# Antibody Fv mutations against the Rpo7 S1 motif domain

The target is the S1 motif domain of DNA-directed RNA polymerase subunit Rpo7 from Saccharolobus solfataricus.

Target sequence (residues written without a prefix): QEVVEGEVLQVDNYGIFVNLGPMDGLVHISQITDDTLKYDNVRGIIFGEKSKKVIQKGDKVRARVISVASTVTGRLPRIALTMR

Starting Fv (heavy chain H: and light chain L:, each numbered sequentially): VH: EVQLVESGGGLVQPGGSLRLSCAASGFTFSNFFMNWVRQAPGKGLEWVGEIRPKALSDTTHYAESVKGRFTISRDDSKNSLYLQMNSLKTEDTAVYYCARGNEIVPIGKDYGSDEIPWGQGTTVTVSS VL: DIVMTQTPLSLSVTPGQPASISCKSSQSMDSTFGGVNINWVLQKPGQSPQRLIYEVSNRDSGVPDRFSGSGSGTDFTLKISRVEAEDVGVYYCMQMYGDSTFGQGTKLEIK

Folding the sequences together gives this model.
């Protein structure tokens, strides 16, 4: 439920990975916005057709924590984020 | 200095065709969305359409009133924007402006703090 | 398309007095990705249009601070704290989310 700020580590067709400092989170593409989103795998970006904005590695983003899931032993916790 | 200069306007009969040009200078043309906007005599501003930068495959979008009749194109090597107008109607009579749109902007930044220039316009008159 | 509706369509203002122009969008702009791309554009008599305000409330370089923009959702406002003679012209609100659209324009005159 908390709003956090992080840096985009990686952009994929299913969403973005965001560094929150001590840990990482995932914003699934359905949790980014209502805009029509296009993924460009050559450039590693997601483009919003209506807003005319992009998300790329290194961008600062704000997101809300949806859930924190325990992971398999020896792996970092998974954090699900939303930007909606 | 950023400049946009439209040309190619004139008198044309209904059903005719005309091609407008816009020469751009003073900025990296290929990075910007570009727009055509028109203003009929005594009327307000009406958006005609846009063309996206090369990084977004130069795709185009049009106002419903011109869709299917007008085609926007760009030539980044010449810093030029074009409007091909076919099947012209008397209601297409207007001053046509070239306007620089947004640059592609990362989500964490404002759309643009720089002035977005408009050209001086070129007049198209469609009448018998 | 998003319809932008301006009120009033005409204003007659005594120099030095404030002016306010309203712009209402046909759908909420709150859901736009990365910000609200609402601009205010002025067309002075005999001139090409020029942008005054971008992204609701940000003044362009060289625009006097007597101009301010505000709003959210469907309701946006341009205010001029003290109207001057050079402010005469037609003011348009413009949305740039998806296909762009303009309001009808508000003609500002000096009384």
């Amino acid at each position: 439920q908390e709003v956090v700020e992080g840096e985009v580590l990686q952009v994929d067709n299913y969403g973005i990975f965001v560094n929150l400092g001590p840990m990482d989170g995932l914003v699934h593409i359905s949790q980014i916005t209502d805009d029509t989103l296009k993924y460009d795998n050559v450039r590693g970006i997601i483009f919003g057709e209506k807003s005319k904005k992009v998300i790329q590695k290194g961008d600062k983003v704000r997101a809300r924590v949806i859930s924190v899931a325990s992971t398999v032993t020896g792996r970092l916790p998974r954090i699900a984020l939303t930007m909606r | 200095e950023v400049q946009l200069v439209e040309s190619g306007g004139g008198l044309v009969q209904p059903g005719g065709s005309l091609r407008l040009s816009c020469a751009a200078s003073g900025f990296t043309f290929s990075n910007f969305f570009m727009n055509w906007v028109r203003q009929a005599p005594g009327k307000g501003l009406e958006w005609v359409g846009e063309i996206r930068p090369k990084a977004l495959s130069d795709t185009t979008h049009y106002a419903e009133s011109v869709k299917g009749r007008f085609t926007i194109s760009r030539d980044d090597s010449k810093n030029s924007l074009y409007l091909q107008m076919n099947s012209l109607k008397t209601e297409d009579t207007a001053v046509y402006y070239c306007a620089r749109g947004n640059e592609i902007v990362p989500i964490g930044k404002d759309y643009g703090s720089d002035e977005i220039p408009w050209g001086q316009g070129t007049t198209v008159t469609v009448s018998s | 398309d998003i319809v932008m509706t301006q009120t009033p369509l005409s204003l007659s203002v005594t120099p030095g007095q404030p002016a306010s122009i309203s712009c209402k969008s046909s759908q909420s702009m709150d859901s736009t990705f990365g910000g609200v791309n609402i601009n205010w554009v002025l067309q002075k008599p005999g001139q090409s249009p020029q942008r005054l305000i971008y992204e609701v409330s940000n003044r362009d370089s060289g625009v006097p601070d007597r101009f301010s923009g505000s709003g959210s959702g469907t309701d946006f406002t341009l205010k001029i704290s003290r109207v001057e003679a050079e402010d005469v012209g037609v003011y348009y609100c413009m949305q740039m989310y998806g296909d762009s659209t303009f309001g009808q324009g508000t003609k500002l005159e000096i009384k």

All structures and changes in binding described here are computed predictions, not measurements.

## 1. H:p.Val105Asp + H:p.Ile107Phe + L:p.Gly98Leu

In CDR-H3, H:Val105 and H:Ile107 both form main-chain hydrogen bonds with target Val54; the valine also rests on Lys53, the isoleucine on Ile55 and Asp59. In CDR-L3, L:Gly98 pairs backbones with target Lys50.

This candidate is likely to bind far less avidly than the starting Fv, which remains the working design. No reliable pose emerges. Disturbed backbone pairing is a plausible cause, but no single mutation can be blamed.

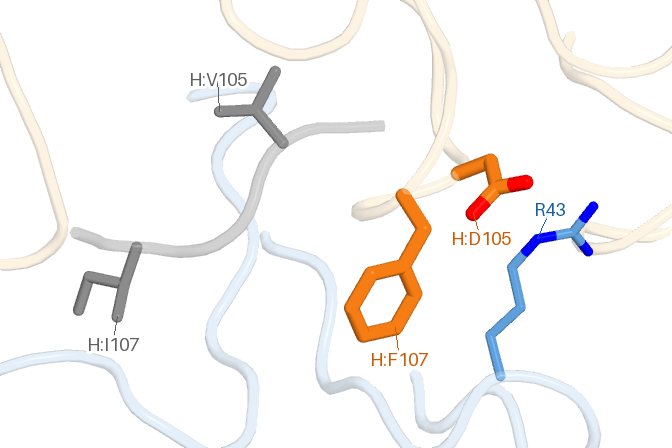
H:p.Ile107Phe and H:p.Val105Asp with target Arg43, the old binder overlaid on the new pose; old side chains are gray, new ones orange and target residues blue. Here and below, any dashes link polar atoms that lie close in one sampled model; the text goes by what most predictions agree on, which may be fewer bonds.

## 2. H:p.Glu50Asp + H:p.Val105Asp + L:p.Gly98Gln

H:Glu50 in CDR-H2 forms a salt bridge with target Lys52, while H:Val105 and L:Gly98 hold the target backbone at Val54 and Lys50.

These mutations leave the Fv a far weaker predicted binder. Its placement is too uncertain to assign contacts. As in candidate 1, two backbone-pairing positions change together, and either may be intolerant of its new side chain.

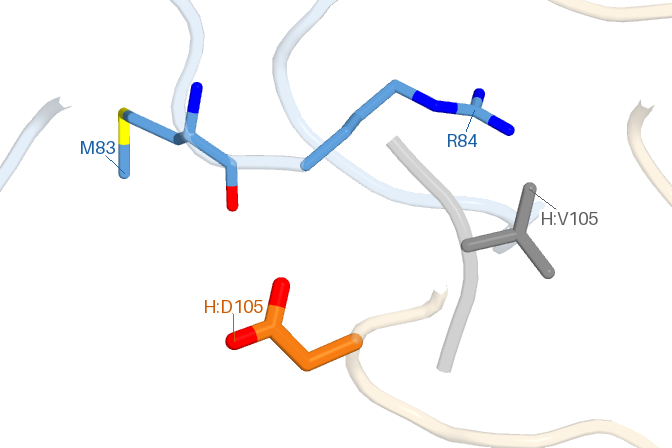
H:p.Val105Asp with target Met83 and Arg84, the old binder overlaid on the new pose.

## 3. H:p.Ile107Leu + H:p.Gly108Asp + L:p.Asp30Ser

H:Ile107 lies against target Ile55 and Asp59, and its neighbor H:Gly108 grazes Lys60. L:Asp30 in CDR-L1 has no persistent target contact.

The predicted effect is to weaken binding. The complex cannot be modelled confidently, so contacts offer no explanation. Losing the glycine could restrict the shape of CDR-H3, though that change is not isolated.

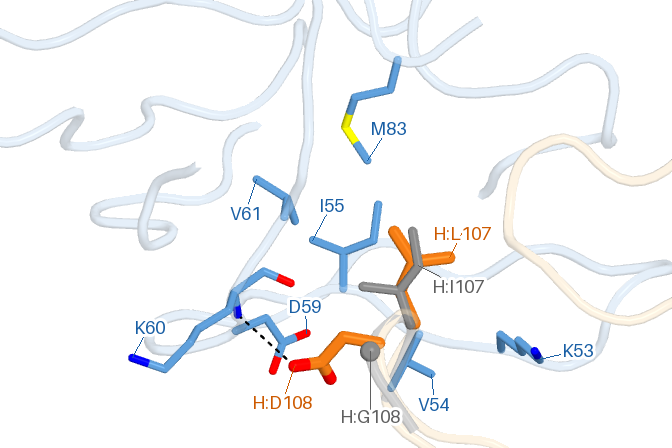
H:p.Ile107Leu and H:p.Gly108Asp with target Lys53, Val54, Ile55, Asp59 and Lys60.

## 4. H:p.Arg52Tyr

H:Arg52 in CDR-H2 only brushes target Phe47 and Glu49.

The short version: likely no change in binding, and the mutation is not kept. The tyrosine lies against Phe47 and hydrogen-bonds to Glu49, which also gains a bond from H:His61. Meanwhile H:Tyr111 loses its packing on target Ser51, so gains and losses may cancel.

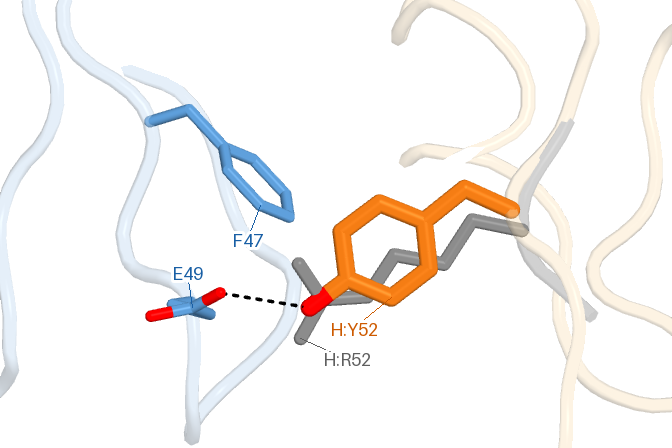
H:p.Arg52Tyr with target Phe47 and Glu49.

## 5. L:p.Met96Glu

L:Met96 in CDR-L3 makes glancing contact with target Lys50 and Lys52.

Benchmarked against the working design, the candidate ranks lower for predicted binding. There is no dependable pose to show why. Nearby lysines are apparently not enough to make an acidic side chain useful here.

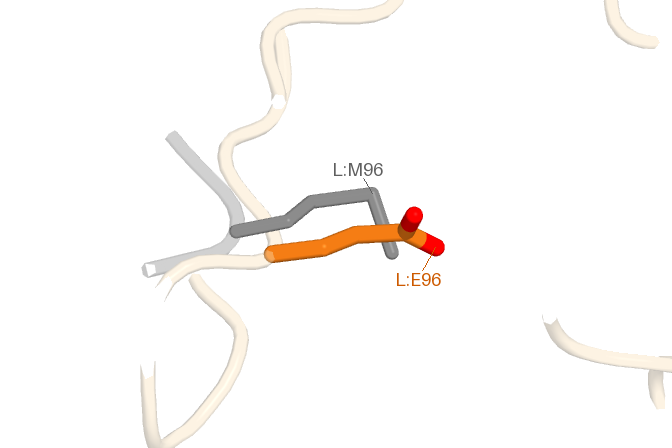
L:p.Met96Glu, with no target residue near enough to draw.

## 6. H:p.Ala55Gly + H:p.Ile104Leu + H:p.Ile107Leu

H:Ala55 in CDR-H2 just reaches target Arg43. In CDR-H3, H:Ile104 covers Val54, and H:Ile107 meets Ile55 and Asp59.

With these mutations in place, the Fv is predicted to underperform the working design. Its contacts are unresolved. A looser CDR-H2 or an altered fit around Val54 could be responsible.

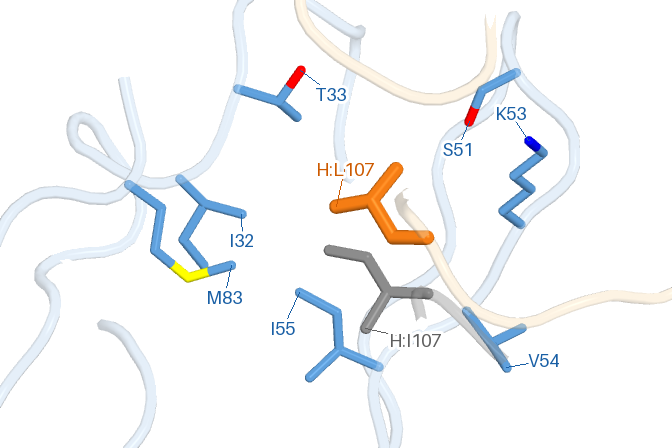
H:p.Ile107Leu with target Ile32, Thr33, Lys53, Val54 and Ile55.

## 7. H:p.Arg52Phe + H:p.Tyr111Arg

H:Arg52 skims target Phe47 and Glu49. H:Tyr111 in CDR-H3 hydrogen-bonds to the Ser51 backbone and leans on Ser51 and Lys53.

This candidate is likely to bind about as well as the working design and is not adopted. H:Phe52 packs against Phe47 and Glu49. H:Arg111 keeps the Ser51 bond but brings positive charge near Lys53, which may offset the added packing.

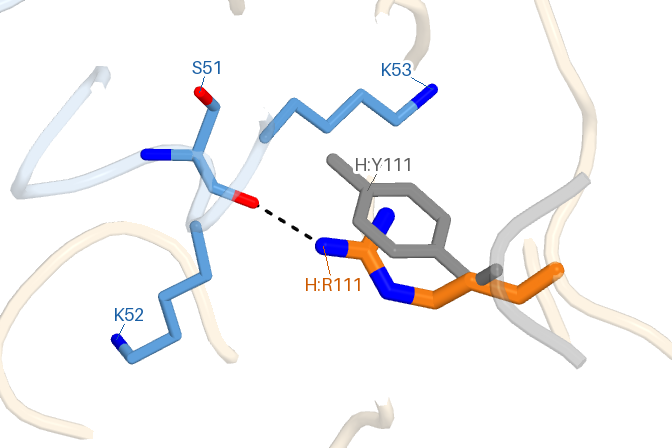
H:p.Tyr111Arg with target Ser51, Lys52 and Lys53.

## 8. H:p.Pro106Tyr + L:p.Tyr97Trp

H:Pro106 lightly touches target Lys53, Val54, Gln56 and Asp59. L:Tyr97 in CDR-L3 sits against Lys50 and Ser51.

The pair leaves the Fv a weaker predicted binder, with no trustworthy pose. The proline lies between the two residues that pair with Val54 and may keep them aligned, although its role is not tested alone.

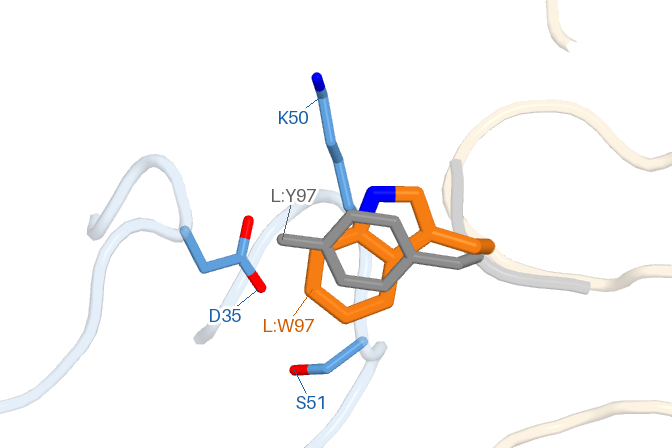
L:p.Tyr97Trp with target Asp35, Lys50 and Ser51.

## 9. H:p.Glu50Asp + H:p.Val105Thr + L:p.Tyr97Trp

H:Glu50 supplies the salt bridge to target Lys52, H:Val105 contacts Lys53 and Val54, and L:Tyr97 covers Lys50 and Ser51.

The expected effect is to leave binding about as it is, and the working design stands. The shorter H:Asp50 hardly reaches Lys52. H:Thr105, branched like valine, preserves both contacts, and the larger L:Trp97 extends to target Asp35. That extra surface may compensate for the missing salt bridge.

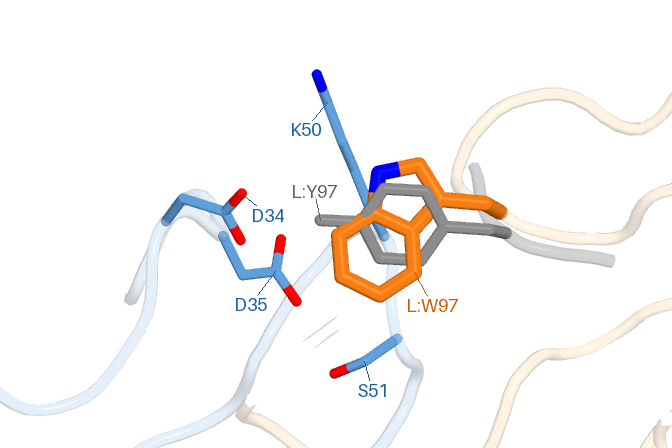
L:p.Tyr97Trp with target Asp34, Asp35, Lys50 and Ser51.

## 10. H:p.Arg52Phe + H:p.Ile107Leu

H:Arg52 has only marginal contact with target Phe47 and Glu49. H:Ile107 pairs with the Val54 backbone and touches Ile55 and Asp59.

In short: likely better binding, and this candidate becomes the working design. H:Phe52 sets its ring against Phe47, while H:Leu107 keeps Val54 and Ile55 but gives up Asp59. Better nonpolar fit is a plausible reason. Both mutations have appeared in combinations that did not improve, so their value seems to depend on the accompanying changes.

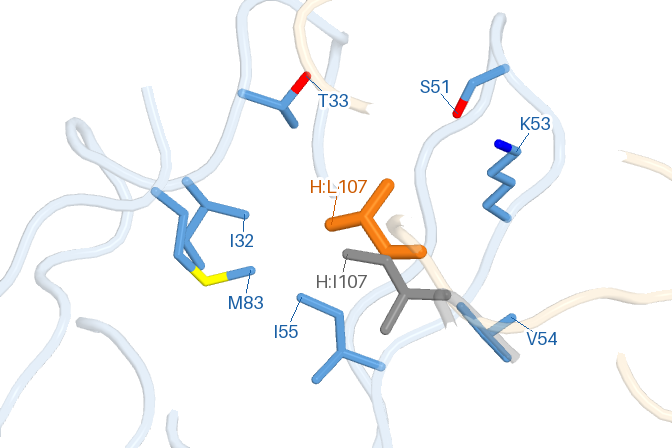
H:p.Ile107Leu with target Ile32, Thr33, Lys53, Val54 and Ile55.

## 11. L:p.Ser31His + L:p.Phe33Asn + L:p.Tyr97Trp

In CDR-L1, L:Ser31 makes no lasting contact and L:Phe33 rests on target Ile32 and Thr33. L:Tyr97 lies over Lys50 and Ser51.

Against the working design, this candidate ranks higher for predicted binding, and all three mutations carry forward. L:His31 packs against and hydrogen-bonds to Asp34, L:Asn33 bonds to the backbones of Ile32 and Met83, and L:Trp97 adds Asp35. The unchanged L:Thr32 now engages Thr33 and Asp34. These target loops appear to suit hydrogen-bonding partners, though the credit belongs to the set.

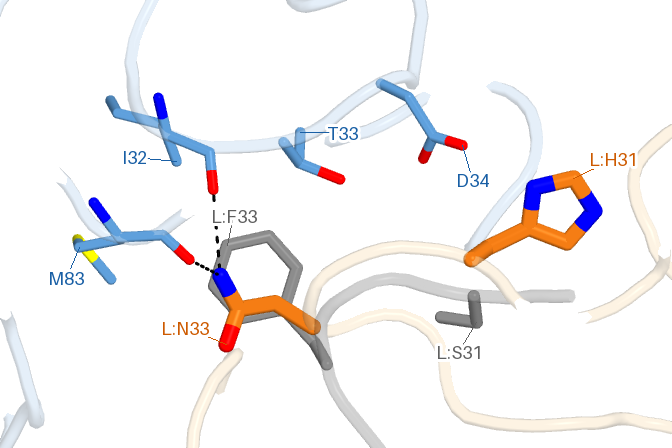
L:p.Phe33Asn and L:p.Ser31His with target Ile32, Thr33, Asp34 and Met83.

## 12. H:p.Phe33Trp + H:p.Glu50Tyr + H:p.Tyr111Asn

Target Lys52 is held by the ring of H:Phe33 in CDR-H1 and the charge of H:Glu50. H:Tyr111 bonds to Ser51 and lies along Lys53.

With these changes, the Fv underperforms the working design in predicted binding. H:Trp33 and H:Tyr50 both contact Lys52, but the salt bridge is gone. H:Asn111 retains the Ser51 bond without the Lys53 packing, and H:Leu56 leaves target Phe47. Together these losses may outweigh new Lys52 contacts from H:Asn102 and L:Met96.

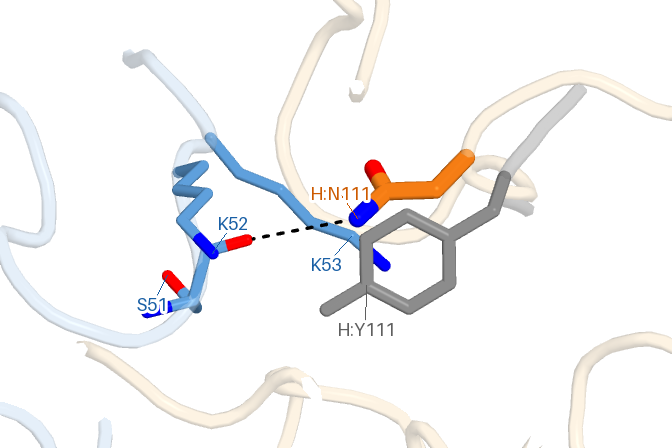
H:p.Tyr111Asn with target Ser51, Lys52 and Lys53.

## 13. H:p.Glu50Tyr + H:p.Val105Met

H:Glu50 pairs its charge with target Lys52, and H:Val105 touches Lys53 while bonding to Val54.

The candidate is likely to bind about as well as the working design, which is retained. H:Tyr50 trades the salt bridge for packing, and the L:Met96 backbone picks up a bond to Lys52. H:Met105 loses Lys53 but keeps the Val54 pairing. The salt bridge thus seems replaceable.

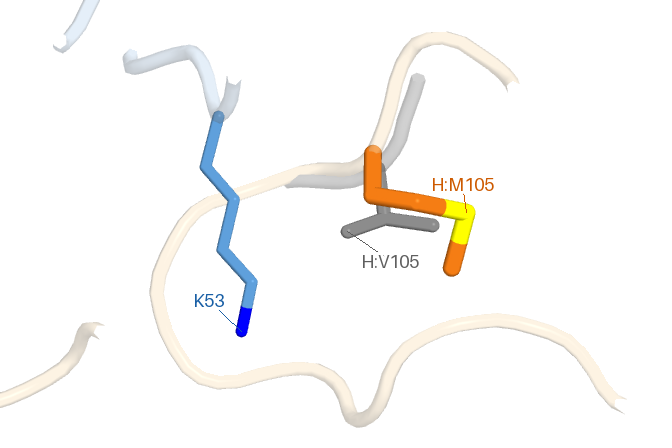
H:p.Val105Met with target Lys53.

## 14. L:p.Met96Asp

L:Met96 sits at the fringe of target Lys50 and Lys52.

The short version: likely no change in binding, so methionine stays. L:Asp96 bonds to Lys52 through its backbone and forms no salt bridge. Elsewhere, L:Glu55 bridges to Lys53 and H:Ser57 bonds to Arg43, but L:Thr32 loses its packing on Thr33 and Arg84. These shifts may balance out.

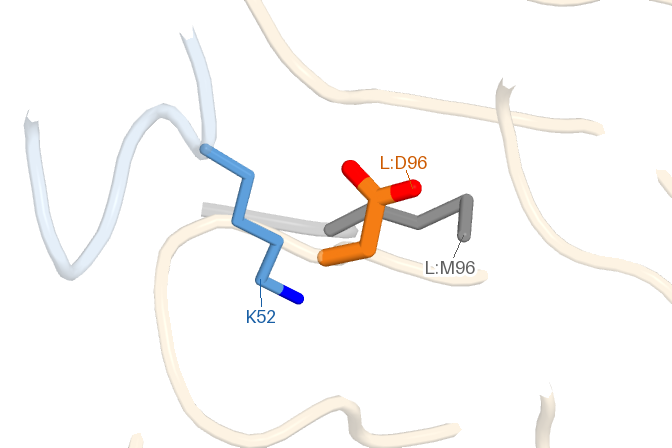
L:p.Met96Asp with target Lys52.

## 15. L:p.Thr32Asp

L:Thr32 in CDR-L1 contacts target Thr33 and Arg84, and its backbone hydrogen-bonds to Asp34.

This mutation leaves the Fv a stronger predicted binder and joins the working design. L:Asp32 keeps those contacts, packs against Asp34 and forms a salt bridge with Arg84. The new attraction probably outweighs repulsion from the nearby Asp34 carboxylate.

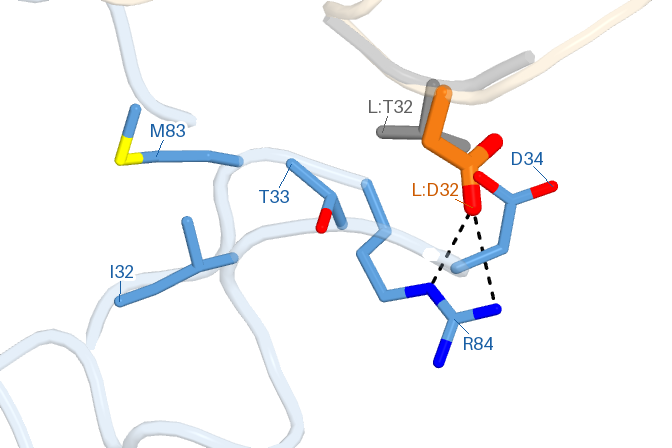
L:p.Thr32Asp with target Ile32, Thr33, Asp34, Met83 and Arg84.

## 16. H:p.Asp58Tyr + L:p.Gly34Thr + L:p.Asn37Phe

Neither H:Asp58 in CDR-H2 nor L:Asn37 in CDR-L1 consistently reaches the target, and L:Gly34 only grazes Lys53.

Benchmarked against the working design, the candidate ranks about equally for predicted binding and is not kept. H:Tyr58 still finds no steady partner. L:Thr34 touches Thr33 and Ser51 and bonds to Lys53 through its backbone, while L:Phe37 covers Ser51 and Lys53. However, H:Leu107 loses Lys53 and L:Asn33 loses its Ile32 bond, suggesting that the added bulk displaces existing contacts.

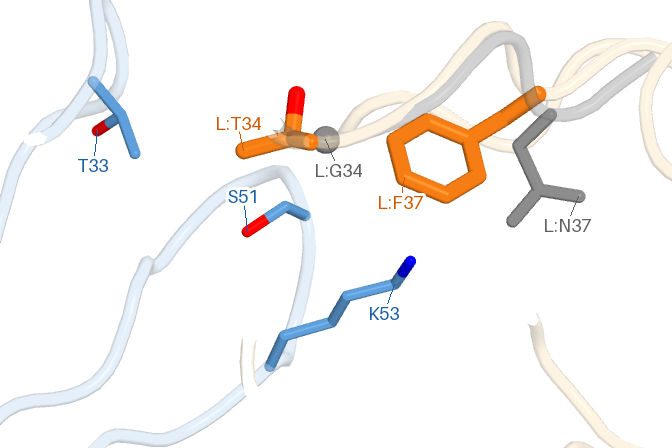
L:p.Gly34Thr and L:p.Asn37Phe with target Thr33, Ser51 and Lys53.

## 17. H:p.Leu107Gly + H:p.Tyr111Gln + L:p.His31Ile

H:Leu107 nestles among target Thr33, Lys53 and Ile55 and pairs with Val54. H:Tyr111 engages Ser51 and Lys53, and L:His31 hydrogen-bonds to Asp34.

With these mutations in place, predicted binding falls far below that of the working design. No convincing pose remains. Removing a nonpolar anchor, an aromatic ring and a hydrogen-bonding side chain at once probably costs too much, but their shares are unknown.

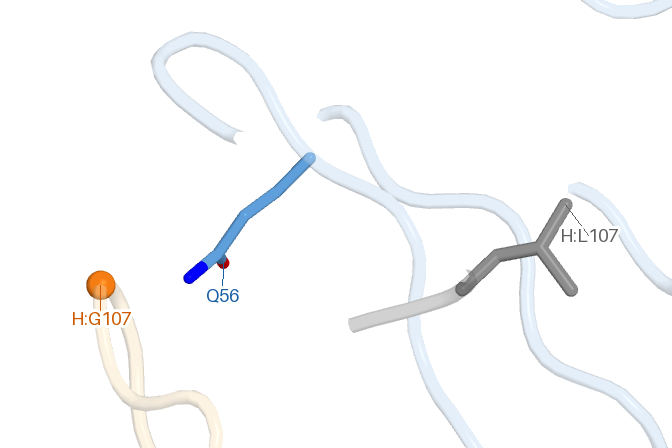
H:p.Leu107Gly with target Gln56, the old binder overlaid on the new pose.

## 18. H:p.Tyr111Arg

H:Tyr111 bonds to the backbone of target Ser51 and packs against Ser51 and Lys53.

This candidate is likely to bind about as well as the working design, and tyrosine stays. H:Arg111 preserves the Ser51 bond and the Lys53 packing. Its positive charge sits near Lys53, a cost perhaps balanced by a new salt bridge from L:Glu55 to that lysine.

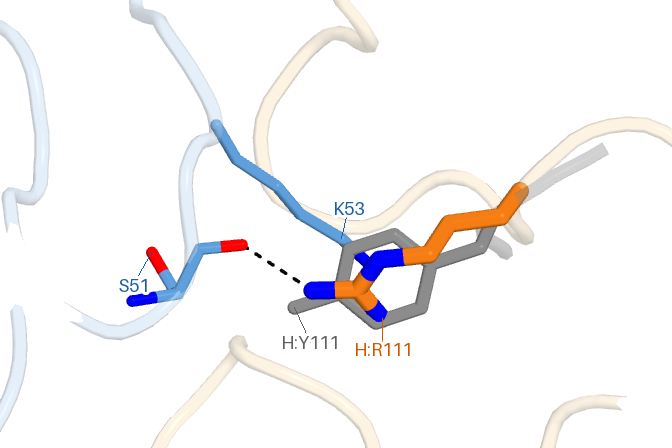
H:p.Tyr111Arg with target Ser51 and Lys53.

## The resulting design and what the predictions favor

The best design is candidate 15, carrying H:p.Arg52Phe + H:p.Ile107Leu + L:p.Ser31His + L:p.Thr32Asp + L:p.Phe33Asn + L:p.Tyr97Trp. Its predicted binding is far better than that of the starting Fv, and its interface is modelled with moderate confidence.

Final sequence: VH: EVQLVESGGGLVQPGGSLRLSCAASGFTFSNFFMNWVRQAPGKGLEWVGEIFPKALSDTTHYAESVKGRFTISRDDSKNSLYLQMNSLKTEDTAVYYCARGNEIVPLGKDYGSDEIPWGQGTTVTVSS VL: DIVMTQTPLSLSVTPGQPASISCKSSQSMDHDNGGVNINWVLQKPGQSPQRLIYEVSNRDSGVPDRFSGSGSGTDFTLKISRVEAEDVGVYYCMQMWGDSTFGQGTKLEIK

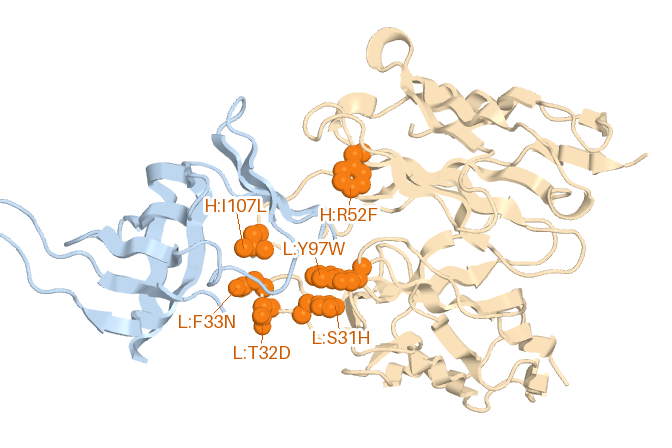
The final complex, with the target pale blue, the binder pale orange and side chains that differ from the start as orange spheres.

The predictions favor a binder that grips the target backbone, at Val54 through H:Val105 and H:Leu107 and at Lys50 through L:Gly98. H:107 suits a sizeable aliphatic side chain against Ile55, while H:105 tolerates threonine or methionine in the combinations tried. Around target Lys52, the best model places the rings of H:Phe33 and H:Phe52 alongside H:Glu50, whose salt bridge appears replaceable. H:111 accepts tyrosine or arginine, both long enough to bond to Ser51 and lie along Lys53, and a large aromatic at L:97 spans Asp35, Lys50 and Ser51.

In CDR-L1, the predictions favor polar side chains: L:His31 for target Asp34, L:Asn33 for the Ile32 and Met83 backbones, and L:Asp32 for Arg84, the only gain traced to a single mutation.

They disfavor glutamate at L:96, and extra bulk at L:34 and L:37 shows no net benefit. Aspartate at H:105, glycine or phenylalanine at H:107, and replacement of H:Pro106, H:Gly108 or L:Gly98 also call for caution, although each appears only in combinations, all predicted to bind worse.